Our target was a DUF4440 domain-containing protein from Bacteroides sp. SM23_62_1, possibly a single domain of it.

Target sequence: MKKIFYIISSIFVLTLFSTCQPQPDIEKEKENIIAVIEEERNAYFDRDISRLEAIWVQDSTSKRIFRSDQALIFLDGWSEIYANYSEDINSDIWKDYEDLKADLTGYEVYVFNNSAMAYHVIAWTGKYLGEDVGAEQIRAIHLVKIDEVWKMNFIAQLTVPSPIEEIIEDVE

The site spanned helices, strands and loops, mixing aromatic and aliphatic side chains with many acidic ones. Against it lay a 69-residue, three-helix minibinder.

Starting binder: MKSLKIVAKLVKKVLTTSSKKSMRKLMKVVKPKYKFFKKKAKKSGGKEPKKAVRILRKVMKYAFRFLFA

Every structure and outcome here was computed, and none was tested at the bench. Each variant was built on the running best, initially this starting binder.

## R65W

We began in the binder's third helix, where R65 formed a salt bridge with target D69 and lay along the target's T159–S162 stretch. Swapped into the running best, R65W impaired predicted binding. Tryptophan touched target A135, T159 and S162 but lost the salt bridge and backbone hydrogen bonds, suggesting that a bulky neutral ring suited this polar spot poorly.

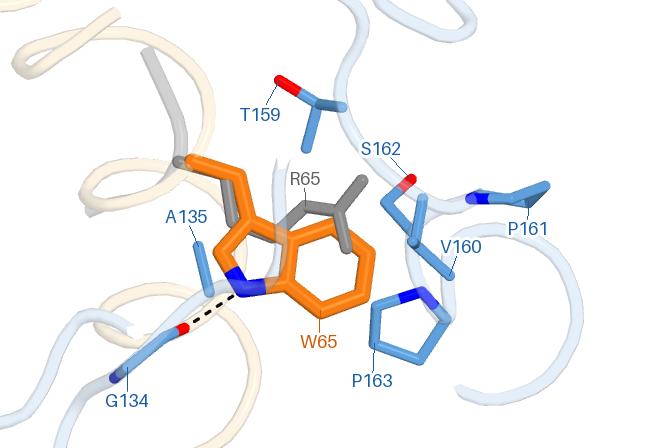
R65W near target T159–S162, with the old side chain gray, the new one orange and target residues blue. Only one of the repeated predictions is pictured each time, with dashes for its possible hydrogen bonds; a bond that most other predictions lack is treated as absent in the text.

## F36Y

Binder F36, in the second helix, had no lasting target contact. Put simply, F36Y was predicted to leave the binder sticking much as before. Tyrosine made none either, so its hydroxyl presumably had nothing to offer.

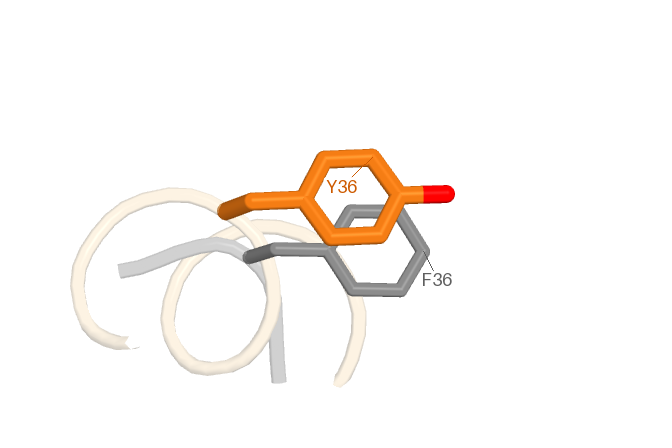
F36Y, with no target residue near enough to draw.

## K31W and K35L

In the same helix, binder K31 paired with target D96 and rested against L129, which binder K35 only grazed. When K31W and K35L were modeled, the complex was greatly destabilized. Tryptophan kept L129 but lost the salt bridge, leucine made no lasting contact, and binder Y34 lost L129. Removing positive charge beside an acidic surface may explain this, though neither substitution was tested alone.

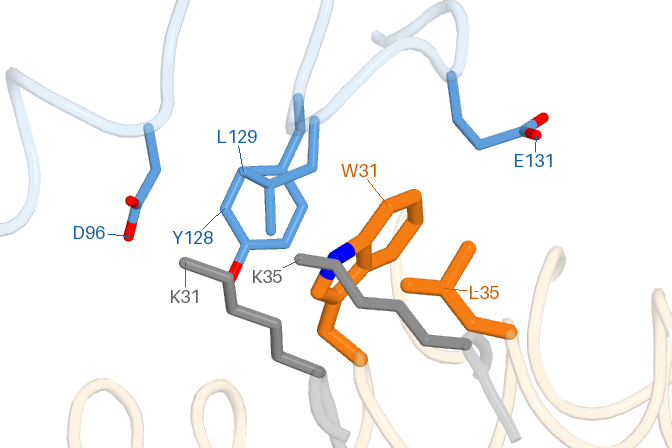
K31W and K35L beside target D96, Y128, L129 and E131.

## K28R

Nearby, binder K28 formed a salt bridge with target D92. For K28R, the prediction was essentially no change in binding. Arginine kept the bridge, so either positive side chain seemed to serve.

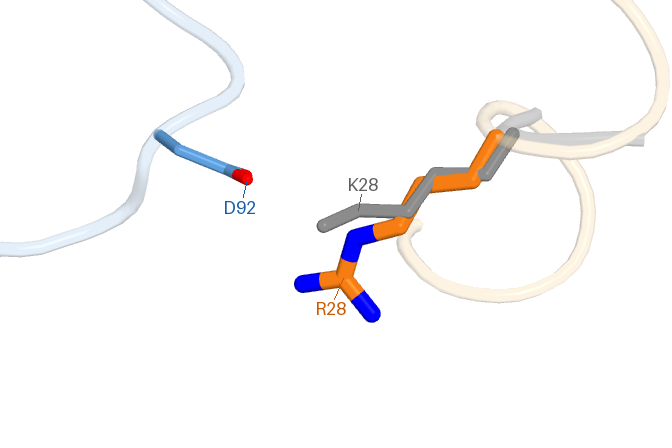
K28R beside target D92.

## F64Q

Back in the third helix, binder F64 nestled among target Y97, L100, W124 and V133–A135. With F64Q, predicted affinity was about the same. Glutamine gave up several hydrophobic contacts but reached target Y128 and hydrogen-bonded to Y97, perhaps an even trade.

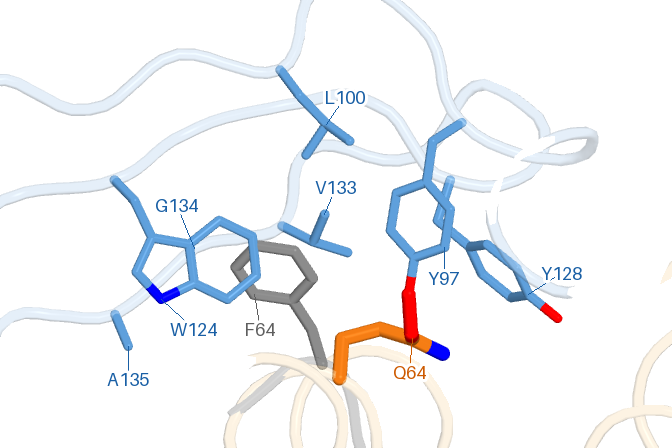
F64Q among target Y97, W124, Y128 and V133.

## K51E

Earlier in that helix, binder K51 hydrogen-bonded to the backbone of target D170. Introducing K51E hardly altered modeled binding. Glutamate made no lasting contact, suggesting that the bond was dispensable.

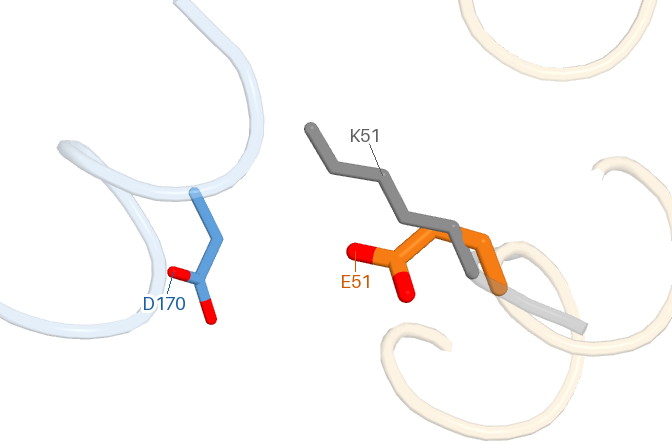
K51E near target D170.

## K21A and K61I

Binder K21, in the second helix, brushed target E87, while K61, in the third, brushed D132 and V133. With K21A and K61I, the binder was expected to hold about as tightly. Alanine still skimmed E87 and isoleucine settled against V133. Apparently these loosely engaged lysines mattered little.

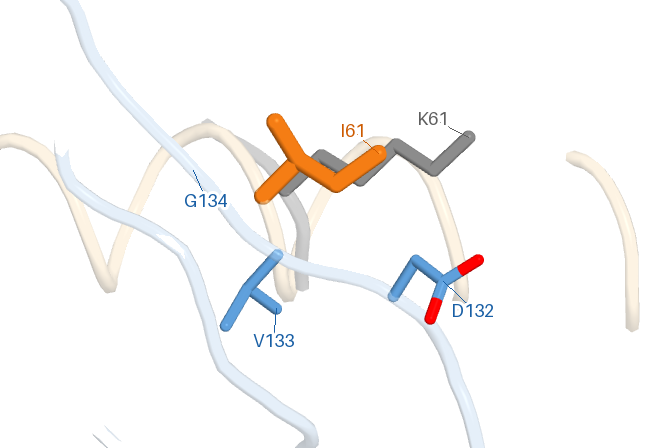
K61I beside target D132, V133 and G134.

## A8W and M60F

Binder A8, in the first helix, touched target V171, and M60, in the third, lay against Y128 and E131. When A8W and M60F were modeled, the complex was largely unaffected. Both kept their partners and phenylalanine added target L129, but binder V11 lost V171, possibly offsetting that gain.

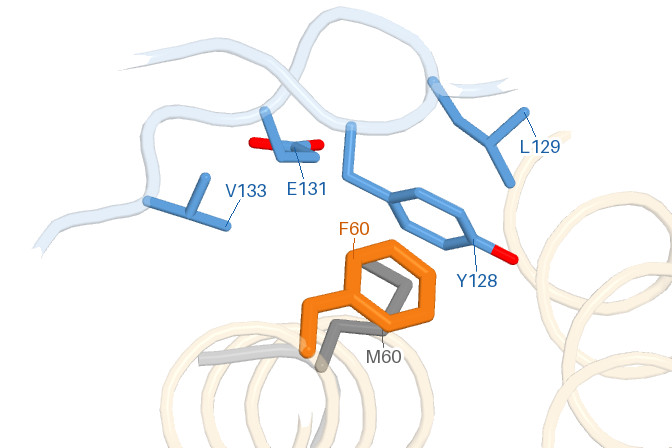
M60F against target Y128, L129, E131 and V133.

## K20Y and A69I

In the second helix, binder K20 touched target I73 and paired with D88. The binder's terminal A69 touched target F66 and hydrogen-bonded through its backbone to R41, Y44 and R64. For K20Y with A69I, predicted binding barely changed. Tyrosine lost the salt bridge, while isoleucine kept the backbone bonds and added contacts including target N84, Y85 and D88. These effects may have canceled.

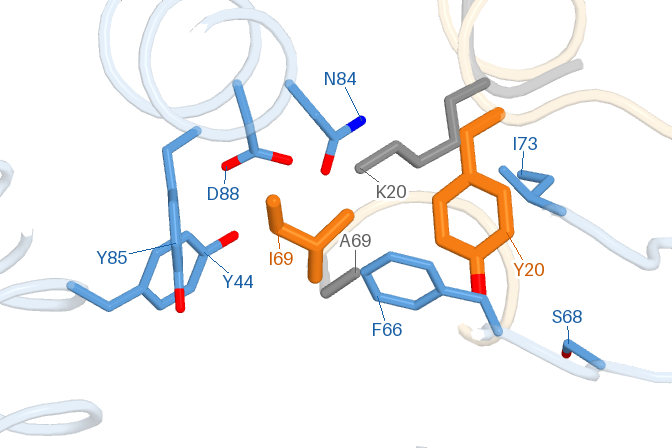
K20Y and A69I near target Y44, F66, I73 and D88.

## R65Y and A69D

This variant combined R65Y, at the binder's link to target D69, with A69D, at the terminus held by target R41, Y44 and R64. Predicted affinity was compromised. Tyrosine lost arginine's salt bridge and backbone bonds. Aspartate paired with target R64 but sat near the like-charged D88, so either substitution could have contributed.

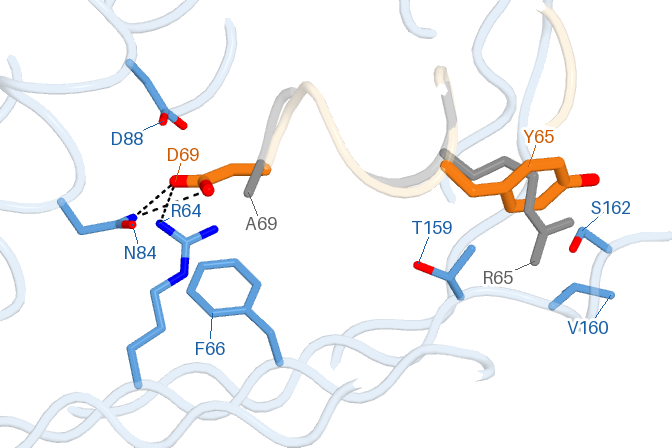
R65Y and A69D near target R64, D88, T159 and S162.

## V59F and Y62H

In the third helix, binder V59 had no lasting contact, while Y62 lay against target D69, I164 and I167. Swapped in together, V59F and Y62H weakened modeled binding. Histidine hydrogen-bonded to target D69 and Q70 but lost I167, and phenylalanine found no partner. Reduced hydrophobic contact was plausibly responsible, although the larger residue at 59 might have disturbed the binder itself.

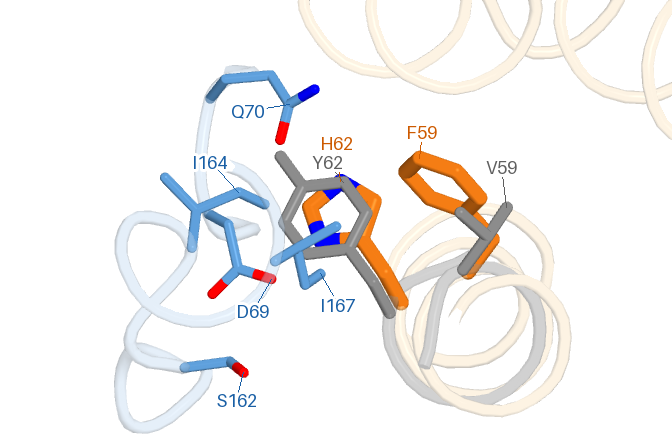
V59F and Y62H, with target D69, Q70, I164 and I167.

## V11F and F66Y

Binder V11, in the first helix, touched target I167 and V171, and binder F66, in the third, touched S68, D69 and A71. V11F with F66Y was predicted to stick about as well. Phenylalanine exchanged V171 for I168, tyrosine retained only A71, and binder S18 gained target Q70 and A71. The interface seemed to absorb the changes by rearranging.

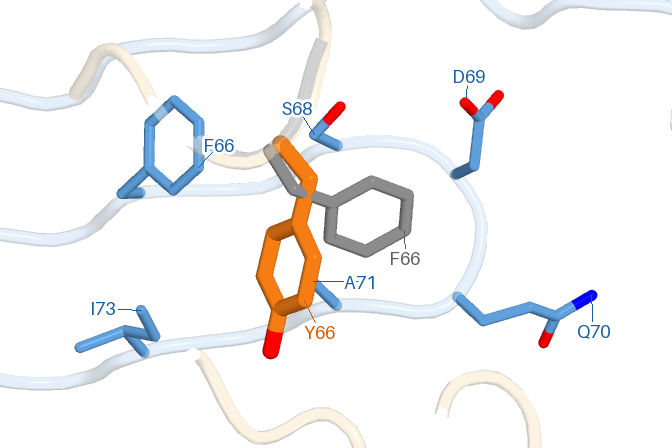
F66Y near target S68, D69, A71 and I73.

## V59T and R65D

Next, V59T replaced a binder residue without lasting contacts, and R65D replaced the partner of target D69. In the model, the complex was destabilized. Threonine just grazed target I167, while aspartate hydrogen-bonded to Q137 and T159 but lost the salt bridge. Reversing the charge near an acid was a likely cause, though it was not isolated.

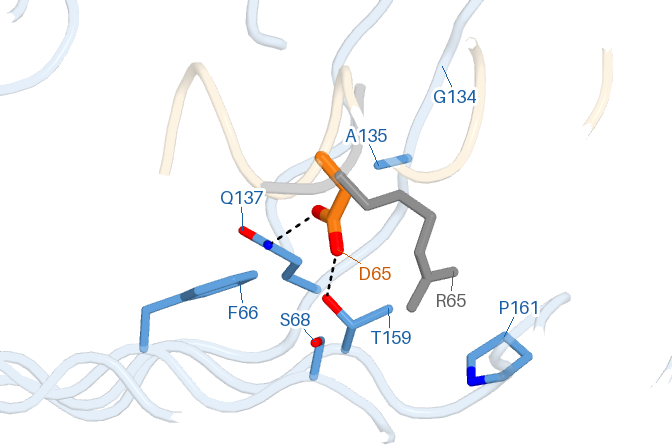
R65D near target S68, A135, Q137 and T159.

## M60F and F64H

Here M60F changed the binder residue against target Y128 and E131, and F64H changed the one among Y97, L100, W124 and V133–A135. The prediction was a better binder, and this variant became the running best. Phenylalanine added target L129, while histidine touched I93, Y97, Y128 and V133 and hydrogen-bonded to Y97. A polar ring may have combined glutamine's bonding with aromatic packing. However, M60F had appeared before only alongside A8W, so the credit belonged to the pair.

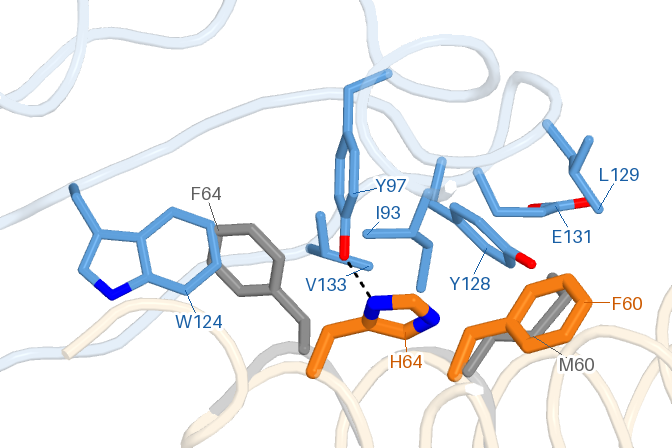
M60F and F64H among target I93, Y97, Y128, L129 and V133.

## K58F

In the third helix, binder K58 touched target I167 and paired with D170. With K58F, computed affinity was practically unaltered. Phenylalanine lost the bridge but lay against both I164 and I167, so hydrophobic contact apparently compensated.

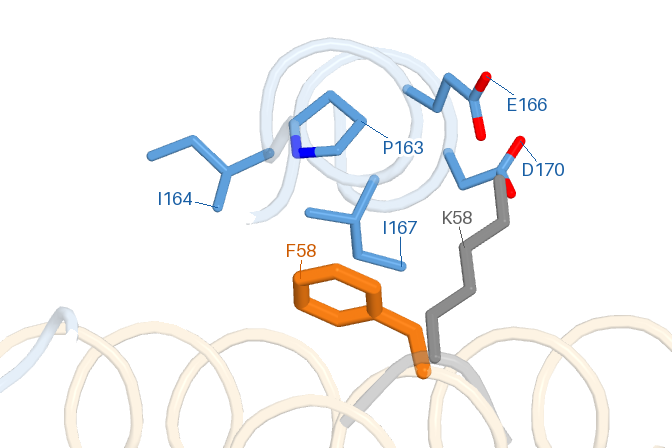
K58F beside target I164, I167 and D170.

## R65K

In the running best, binder R65 paired with target D69, touched A135, T159 and S162, and hydrogen-bonded to the V160 backbone. Swapping in R65K boosted predicted binding, and it was carried forward. Lysine kept the V160 bond and added one to S162, yet lost the salt bridge. That bridge therefore seemed less important than a slender, positive side chain able to reach the target's backbone.

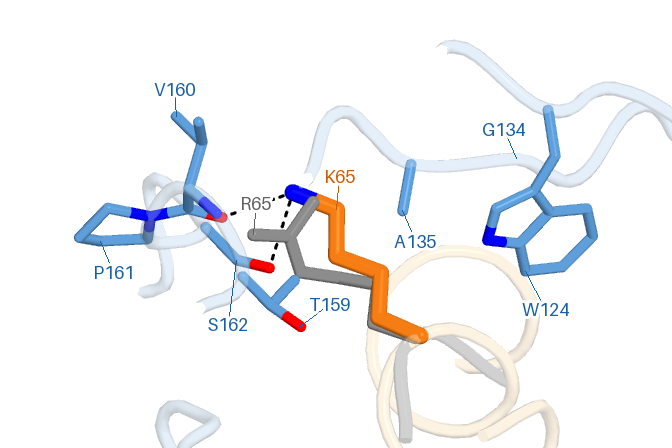
R65K beside target A135, T159, V160 and S162.

## L67F

At the end of the third helix, binder L67 lightly touched target Y44, D88, I93 and Y97. L67F was predicted to make the binder stick less tightly, and was not kept. Phenylalanine pressed against I93, while binder M27 lost that contact and binder R24 lost target S91. The ring may have crowded its neighbors.

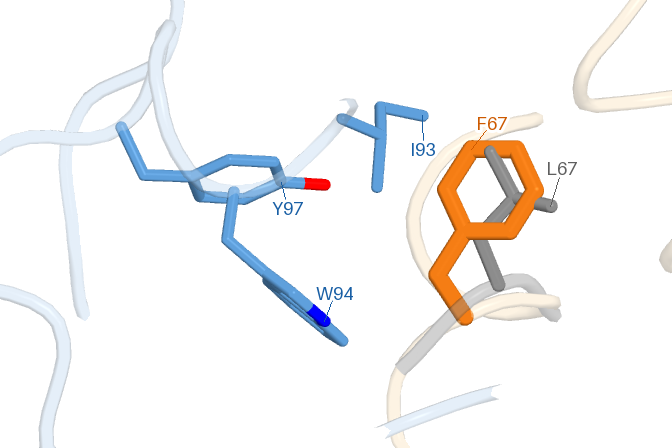
L67F near target I93, W94 and Y97.

## What this target wants

The overall best carried M60F, F64H and R65K. It was predicted to bind better than the start, with a confidently modeled interface.

Final binder: MKSLKIVAKLVKKVLTTSSKKSMRKLMKVVKPKYKFFKKKAKKSGGKEPKKAVRILRKVFKYAHKFLFA

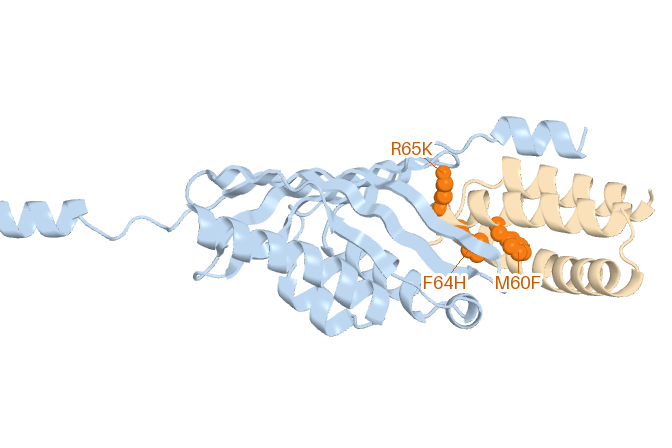
The final complex, with the target pale blue, the binder pale orange and the changed side chains as orange spheres.

The predictions favored an interface centered on the binder's third helix and tail. There they preferred F60 against target Y128 and L129 together with H64 bonded to Y97, lysine at 65 reaching V160 and S162, tyrosine at 62 against I164 and I167, and leucine over phenylalanine at 67. Binder F68 sat among target Y44, F45, W94 and W124, though it was never varied, and the terminal backbone bonded to R41, Y44 and R64 with every side chain tried.

Around this core, the models favored keeping the binder's K31 and K35 pair, with K31 facing target D96, while positions 28, 36, 51 and 58 tolerated the changes tried. They argued against aromatic or acidic residues at 65, against V59F with Y62H, and most strongly against making 31 and 35 hydrophobic together.